User: I have a nanobody design against a head decoration protein from Pseudomonadota.

Target: MPNVITESRRTAEFLISEANGHRSREEVTVTGGAYTPGTVLGRVTTSGKHTIHDPTAEDGSETAVAVLHAVVDASDGDRRATIIARDAEVNGLALSWFDGATDPQKAAGVADLAAVGIIVR

Starting nanobody: QVQLQESGGGLVQPGGSLRLSCIASGRTSSIDLIGWFRQVPGKERTFVSGIMGTNDSTYYVNSVKGRFTISRDRAKNTVYLQMNSLKPEDTAVYYCAAFIFSEYRYYWGQGTQVTVSS

This is the structural model for those sequences.
Amino acid sequence: MPNVITESRRTAEFLISEANGHRSREEVTVTGGAYTPGTVLGRVTTSGKHTIHDPTAEDGSETAVAVLHAVVDASDGDRRATIIARDAEVNGLALSWFDGATDPQKAAGVADLAAVGIIVR
Amino acid sequence: QVQLQESGGGLVQPGGSLRLSCIASGRTSSIDLIGWFRQVPGKERTFVSGIMGTNDSTYYVNSVKGRFTISRDRAKNTVYLQMNSLKPEDTAVYYCAAFIFSEYRYYWGQGTQVTVSS
């Protein structure tokens, strides 16, 4: 069970279950900002890099593909980070969405995640 | 409260087709995503396909793209899954599911068996 912390979310606090042997996880390059565990991520088509899932984007990141496993600060340059990319159940209340995303946009993100095997509940 | 009732399951040979239907009732205007999951005995339910309540955008797991088509009839509060080119690995109980974002909750039907076998 995740430990309660008073100031910030812990690594993988959002994660309810995942495939055996951490097969749900990948190491990827994250770009474009500082993100917390539970941040919903998209993938930029041209670079293959992961960034915040912005439902208004036109670069591929408008499709949610993953959830960030641990804190990463890629605001000053790209960083390697662990993501949950498949075959997992995640706590919807612990997810972080693009600032200003509407409920329909977040629901579309939930559907995107379901299509890669990440079930929000 | 959302209630879901599936129909259309059955036995079909490989390469065959079935059409599943799901009738929704209750707070249907609150449904953000409606579609299907499937479950093989001993395994977790997995997503198959869904359609957004607001704009009819469609979603499919890769293993069914090109073979399954989701659609809806809003007047009848019914969602359909047309399943073509069926394979033995499509054998499962298919559950209609409706997701309400404000509740972070899926509502489920009772399931309909699909068996693809010679």

How does it sit?

Model: The structures and outcomes here are all computed predictions, with no assay behind them. Numbering is sequential along each chain, rather than by an antibody scheme.

The nanobody lies along a target helix. Its D32 meets target A107, L33 meets A111, M52 covers A107 and A108, T54 touches P104, and Y59 rests against A111 and D112. From the framework, F37 reaches target I119 and F47 covers A114 and A115, while E44 lies near the like-charged E89.

In CDR3, F99 touches target V110, and F101 spans D103, K106, A107 and V110. Y104 contacts target G92, L93 and V120 and hydrogen-bonds to the G92 backbone.

User: Taking this as the parent sequence, what does L33Y+F99W+Y104R do?

Model: Predicted binding is greatly reduced, and the nanobody cannot be placed reliably. Two nonpolar side chains facing target A111 and V110 grow larger, and the ring beside G92 and L93 gives way to a charge. Crowding is plausible, but the three effects cannot be separated.

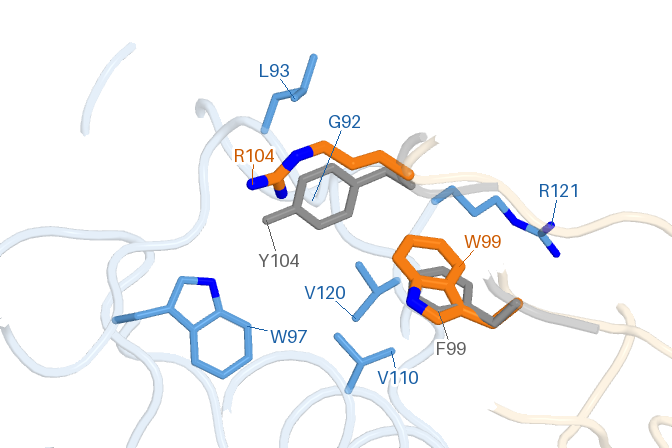
Y104R and F99W near target G92, L93 and V110, with old side chains gray, new ones orange and target residues blue. In every panel, a dashed line is a polar contact in that particular model; the discussion ignores those that don't recur across predictions.

User: And F101L+Y104R?

Model: This is a much poorer predicted binder, again with an uncertain position. It removes two CDR3 rings together, one on the target helix and one beside G92 and L93. Either loss could contribute.

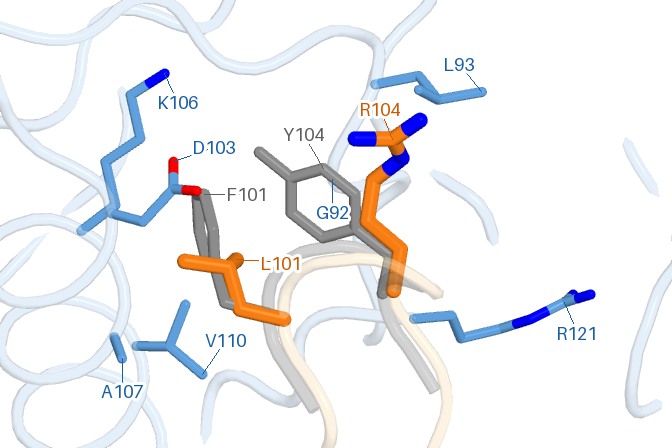
F101L and Y104R with target G92, L93, D103, K106, A107 and V110.

User: What about L33Y alone?

Model: Predicted binding is sharply reduced. Tyrosine touches target A111 just as leucine does, so the contacts do not explain the drop. Leucine may simply fit this alanine-rich surface more closely.

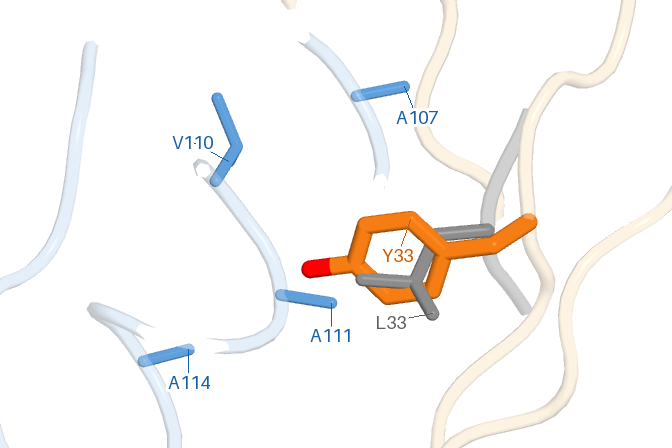
L33Y beside target A107, V110, A111 and A114.

User: How does L33F+F101Y+Y106E fare?

Model: It is a far poorer predicted binder, with no dependable placement. A ring replaces the leucine at target A111, and binder position 101 gains a hydroxyl. Binder Y106, which grazes target V110, A114, I119 and V120, becomes an acid that seems ill suited to those nonpolar neighbors, though its own effect is unknown.

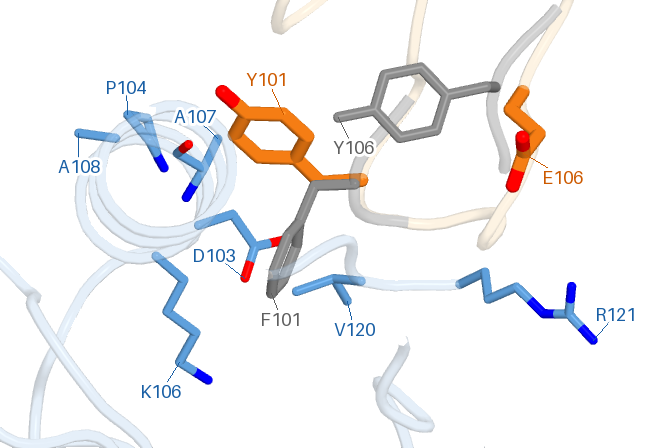
F101Y and Y106E laid onto the earlier design's pose, near target D103, K106, A107 and V120.

User: What happens with Y59K+Y104R?

Model: Predicted binding is improved, and this becomes the parent sequence. In CDR2, K59 keeps the contact with target A111, adds A108 and forms a salt bridge with D112. R104 stays against target G92 and L93 but loses V120 and the backbone hydrogen bond. The new charge pair is the likelier source of the gain.

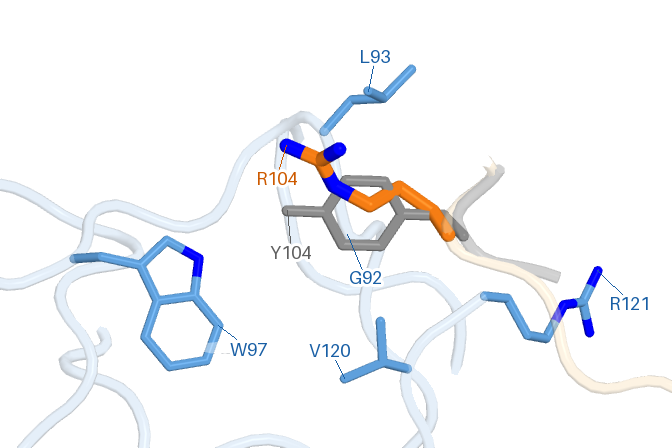
Y104R among target G92, L93, W97, V120 and R121.

User: What if K59Y puts the tyrosine back?

Model: Predicted binding is heavily reduced, and the arrangement becomes uncertain. This single substitution shows that lysine matters while the binder carries R104, presumably through its salt bridge to target D112.

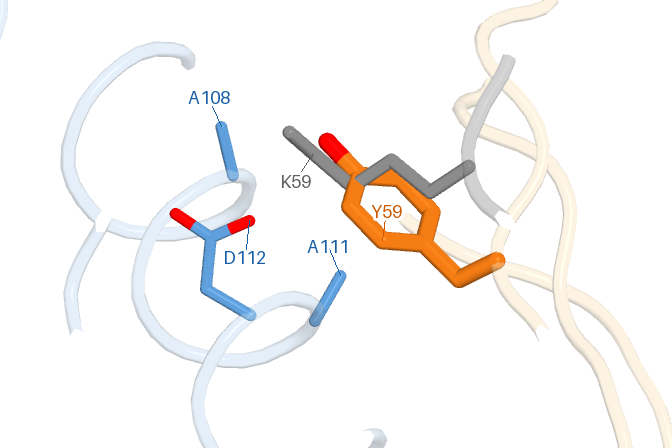
K59Y beside target A108, A111 and D112.

User: What about R104Q?

Model: The design is a better predicted binder and becomes the parent sequence, retaining K59. Glutamine touches the same target residues as arginine, G92 and L93, so the contacts offer no explanation. A neutral side chain may be easier to accommodate on this uncharged patch.

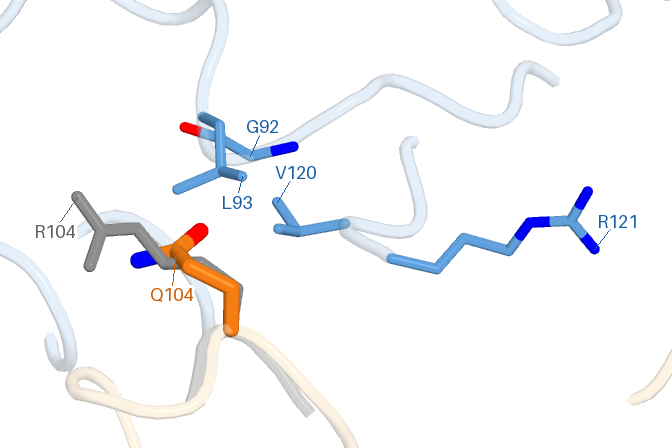
R104Q with target G92, L93, V120 and R121.

User: And L33V+F99I+Y106N?

Model: Predicted binding is much reduced, leaving no trustworthy model of the complex. All three side chains shrink: L33 at target A111, F99 at V110 and V120, and Y106 at the edge of the nonpolar patch around I119. Together they may leave too little surface in contact.

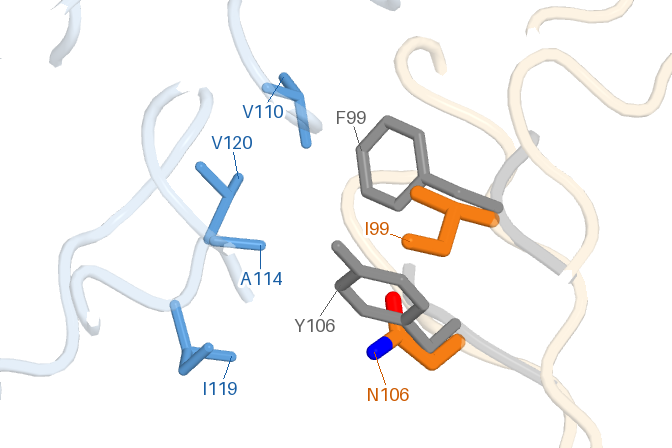
F99I and Y106N laid onto the earlier design's pose, with target V110, A114, I119 and V120.

User: What does K59Y+Y106W give?

Model: A much poorer predicted binder, whose position is unresolved. It gives up the salt bridge to target D112 and enlarges the ring near I119. K59Y has already proved costly alone in a similar sequence, so this says little about tryptophan.

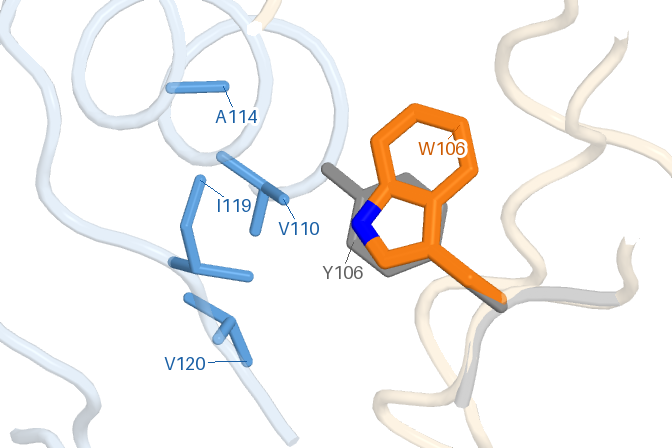
Y106W laid onto the earlier design's pose, near target V110, A114, I119 and V120.

User: How about Y106F?

Model: Predicted binding is strongly reduced. Phenylalanine settles against target V110, whereas tyrosine only brushes that residue and its neighbors. The contacts do not account for the loss, but since only a hydroxyl is removed, a polar group on this ring may be useful.

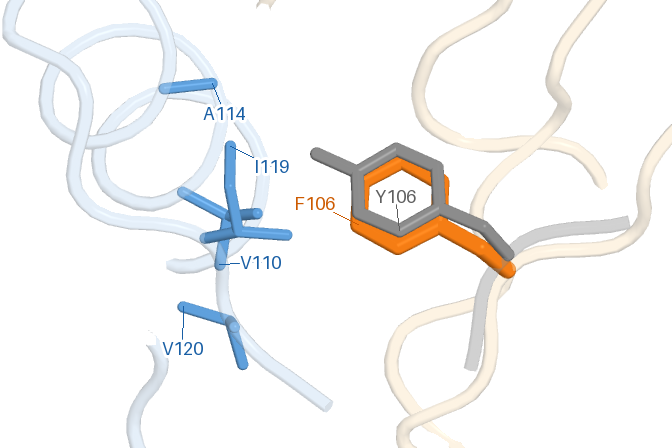
Y106F beside target V110, A114, I119 and V120.

User: What comes of M52L+F101L+Q104Y?

Model: Predicted binding is improved, making this the parent sequence, still with K59. The restored Y104 touches target G92 and L93, regains V120 and hydrogen-bonds to W97. L52 covers target A107 and A108 as methionine does. L101 keeps target D103 and K106 but gives up W97, A107 and V110, and binder D32 eases away from A107. The tyrosine's added contacts may outweigh these losses, although no substitution is isolated.

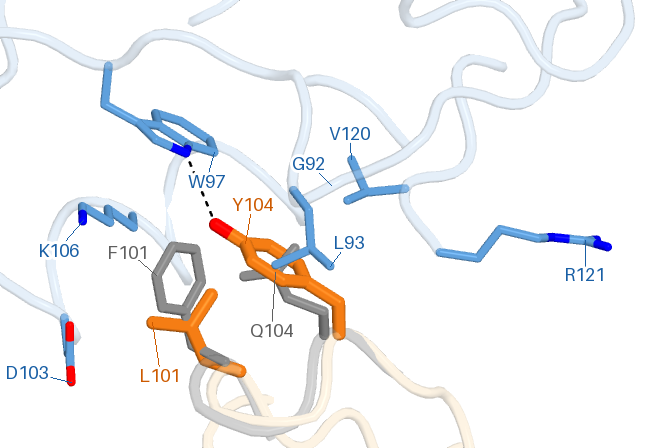
Q104Y and F101L with target G92, L93, W97, D103, K106 and V120.

User: And L52Q+L101Y+Y104E?

Model: This is a far poorer predicted binder with no well-defined pose. A polar amide replaces the leucine over target A107 and A108, a ring returns beside D103 and K106, and an acid replaces the tyrosine bonded to W97. Lost nonpolar contact is a reasonable guess.

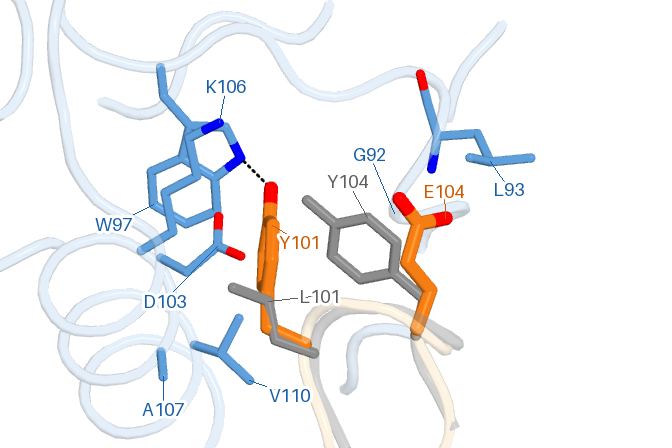
Y104E and L101Y near target G92, L93, W97, D103 and K106.

User: What about L33F+T54I+Y104E?

Model: Predicted binding is again greatly reduced, and the placement is unreliable. The side chains facing target A111 and P104 both grow. Y104E is shared with the previous design, which suggests, without proving, that an acid is unwelcome beside target L93 and V120.

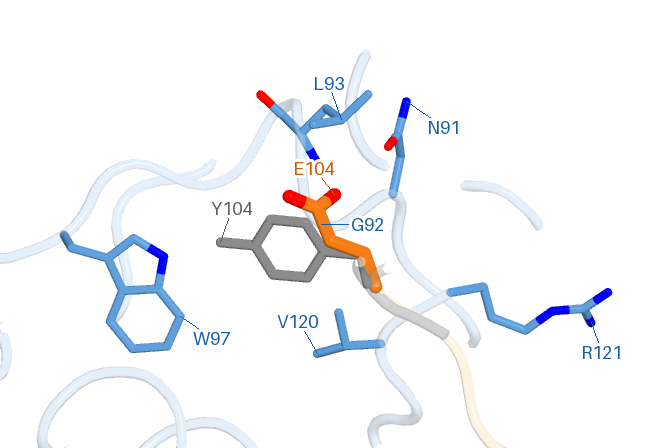
Y104E among target N91, G92, L93, W97 and V120.

User: What does L33K do by itself?

Model: It makes a much poorer predicted binder, with no credible pose. Lysine brings a charge to the spot where leucine meets target A111, and an alanine side chain offers nothing to pair with it.

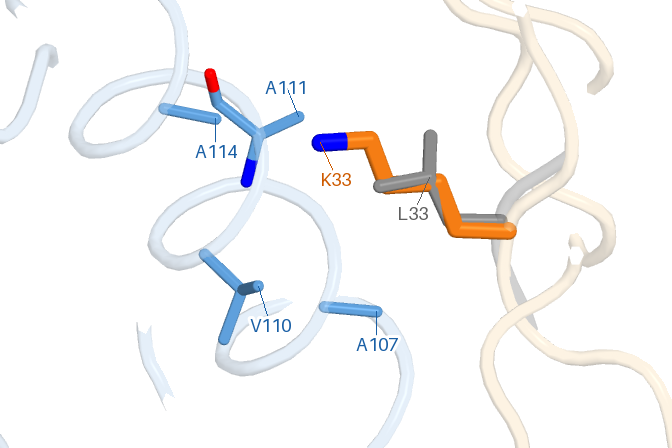
L33K laid onto the earlier design's pose, beside target A107, V110, A111 and A114.

User: How does L52M+K59Y+Y104F compare?

Model: Predicted binding is reduced by a wide margin. M52 preserves the contacts with target A107 and A108, Y59 those with A111, and F104 those with G92, L93 and V120. Two polar links disappear, however: the salt bridge to target D112 and the hydrogen bond to W97. Their combined loss could explain the result.

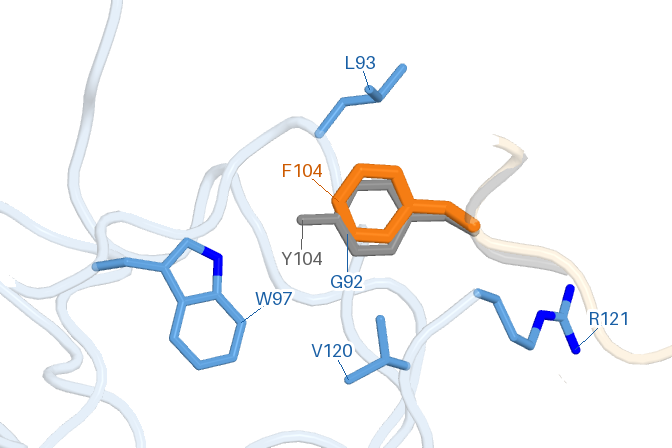
Y104F with target G92, L93, W97, V120 and R121.

User: And D32E+T54Y+Y104V?

Model: The design is a poorer predicted binder. E32 reaches target A107, which aspartate only skims, while binder L52 loses that contact. Y54 stays against target P104. V104 keeps target G92 and L93 but loses V120 and the W97 hydrogen bond, so its short reach may be part of the cost.

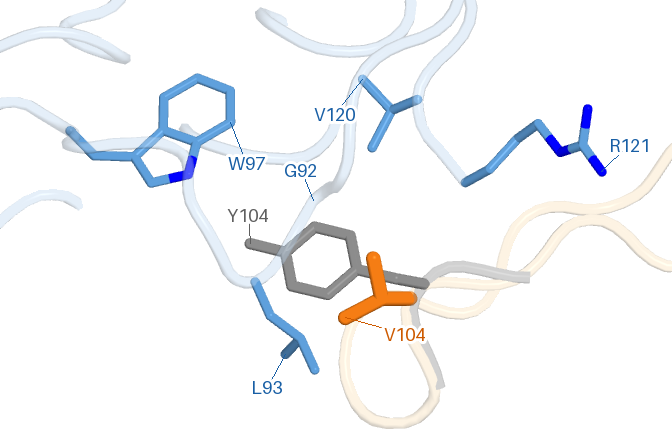
Y104V near target G92, L93, W97 and V120.

User: What happens with T54S+K59Y+Y106W?

Model: Predicted binding is improved, and all three substitutions enter the parent sequence. S54 maintains the contact with target P104. Y59 lies against target A111 and D112 without a salt bridge. W106 keeps the I119 contact that tyrosine makes in the preceding parent and adds a hydrogen bond to the target's V120 backbone.

That bond may offset the lost charge pair. Yet K59Y+Y106W gives a much poorer predicted binder in the earlier Q104 sequence, so the benefit seems to depend on the binder's S54, L52, L101 or Y104.

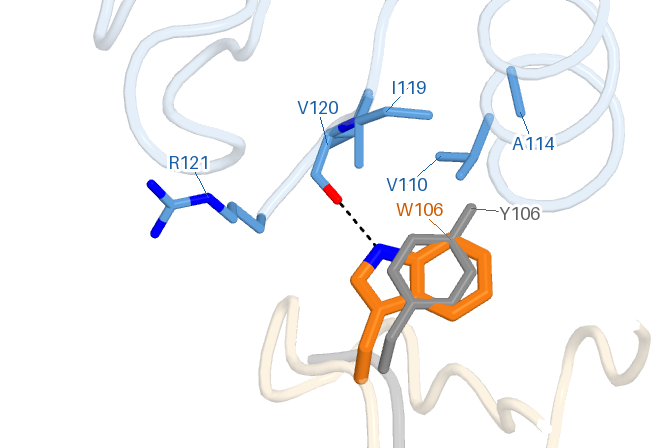
Y106W with target V110, A114, I119, V120 and R121.

User: What about L33V+L52T+F99W?

Model: Predicted binding is far reduced, despite some new contacts. V33 adds target A107 to A111, and W99 extends from V110 to V120 and R121. However, T52 loses target A107 and only grazes A108. Binder Y104 loses target V120 and its bond to W97, and W106 loses I119. The bulky W99 may be displacing its CDR3 neighbors.

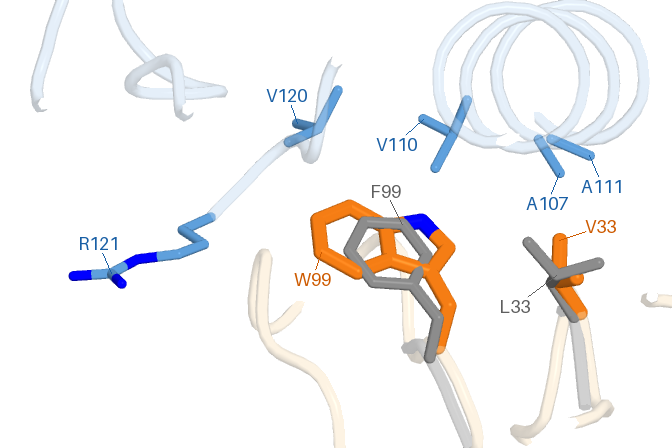
F99W and L33V near target A107, V110, A111, V120 and R121.

User: And L52P+Y59K+L101P?

Model: It is a much poorer predicted binder, even though K59 restores the salt bridge to target D112. P52 retains only target A108, and P101 only D103. Binder W106 loses target I119, and binder D32 comes near the like-charged D103. Prolines restrict the backbone and may distort both loops.

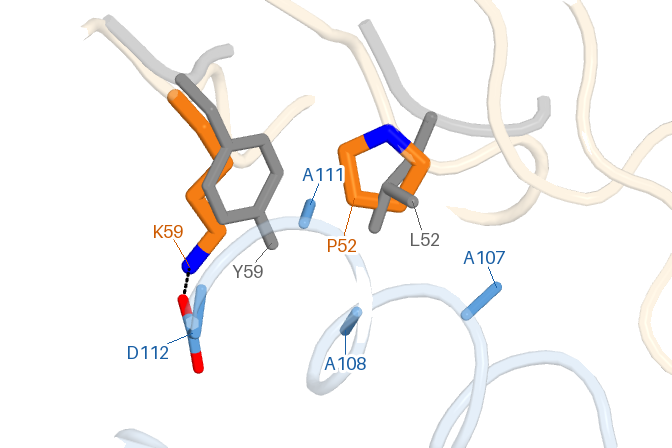
Y59K and L52P beside target A107, A108, A111 and D112.

User: Which design is best overall?

Model: The one carrying M52L+T54S+F101L+Y106W relative to the start. It is a far better predicted binder than the starting nanobody, and its interface is modelled with confidence.

Final sequence: QVQLQESGGGLVQPGGSLRLSCIASGRTSSIDLIGWFRQVPGKERTFVSGILGSNDSTYYVNSVKGRFTISRDRAKNTVYLQMNSLKPEDTAVYYCAAFILSEYRWYWGQGTQVTVSS

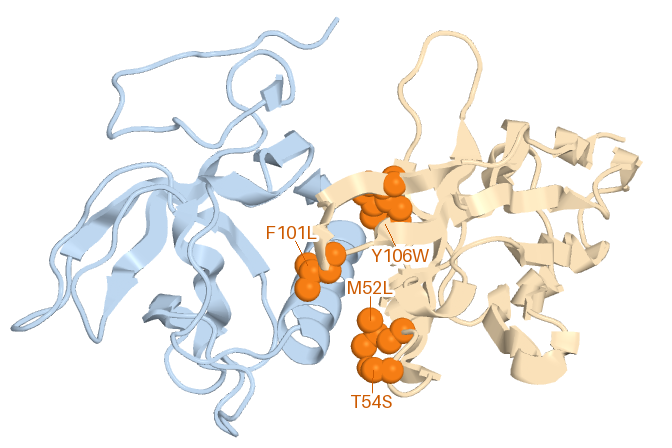
The whole final complex, with the target pale blue, the binder pale orange and side chains that differ from the start as orange spheres.

User: So what does this target want from a binder?

Model: The predictions favor close nonpolar contact along its alanine-rich helix. Binder L33 covers target A111, L52 covers A107 and A108, F99 meets V110, and framework F47 and F37 meet A114, A115 and I119. S54 and L101 suffice at the helix's beginning, though neither is tested alone.

They also favor aromatic side chains that can hydrogen-bond at two CDR3 positions: Y104 against target G92, L93 and V120, bonded to W97, and W106 against I119, bonded to the V120 backbone. Binder position 59 depends on context. Lysine paired with target D112 helps when the binder has R104, while tyrosine serves in the final combination.

The clearest things to avoid are tyrosine or lysine at binder position 33 and phenylalanine at 106, each costly on its own. Replacing F99, putting an acid at 104, or putting prolines at 52 and 101 also accompanies much poorer predicted binding, but only in combination with other substitutions.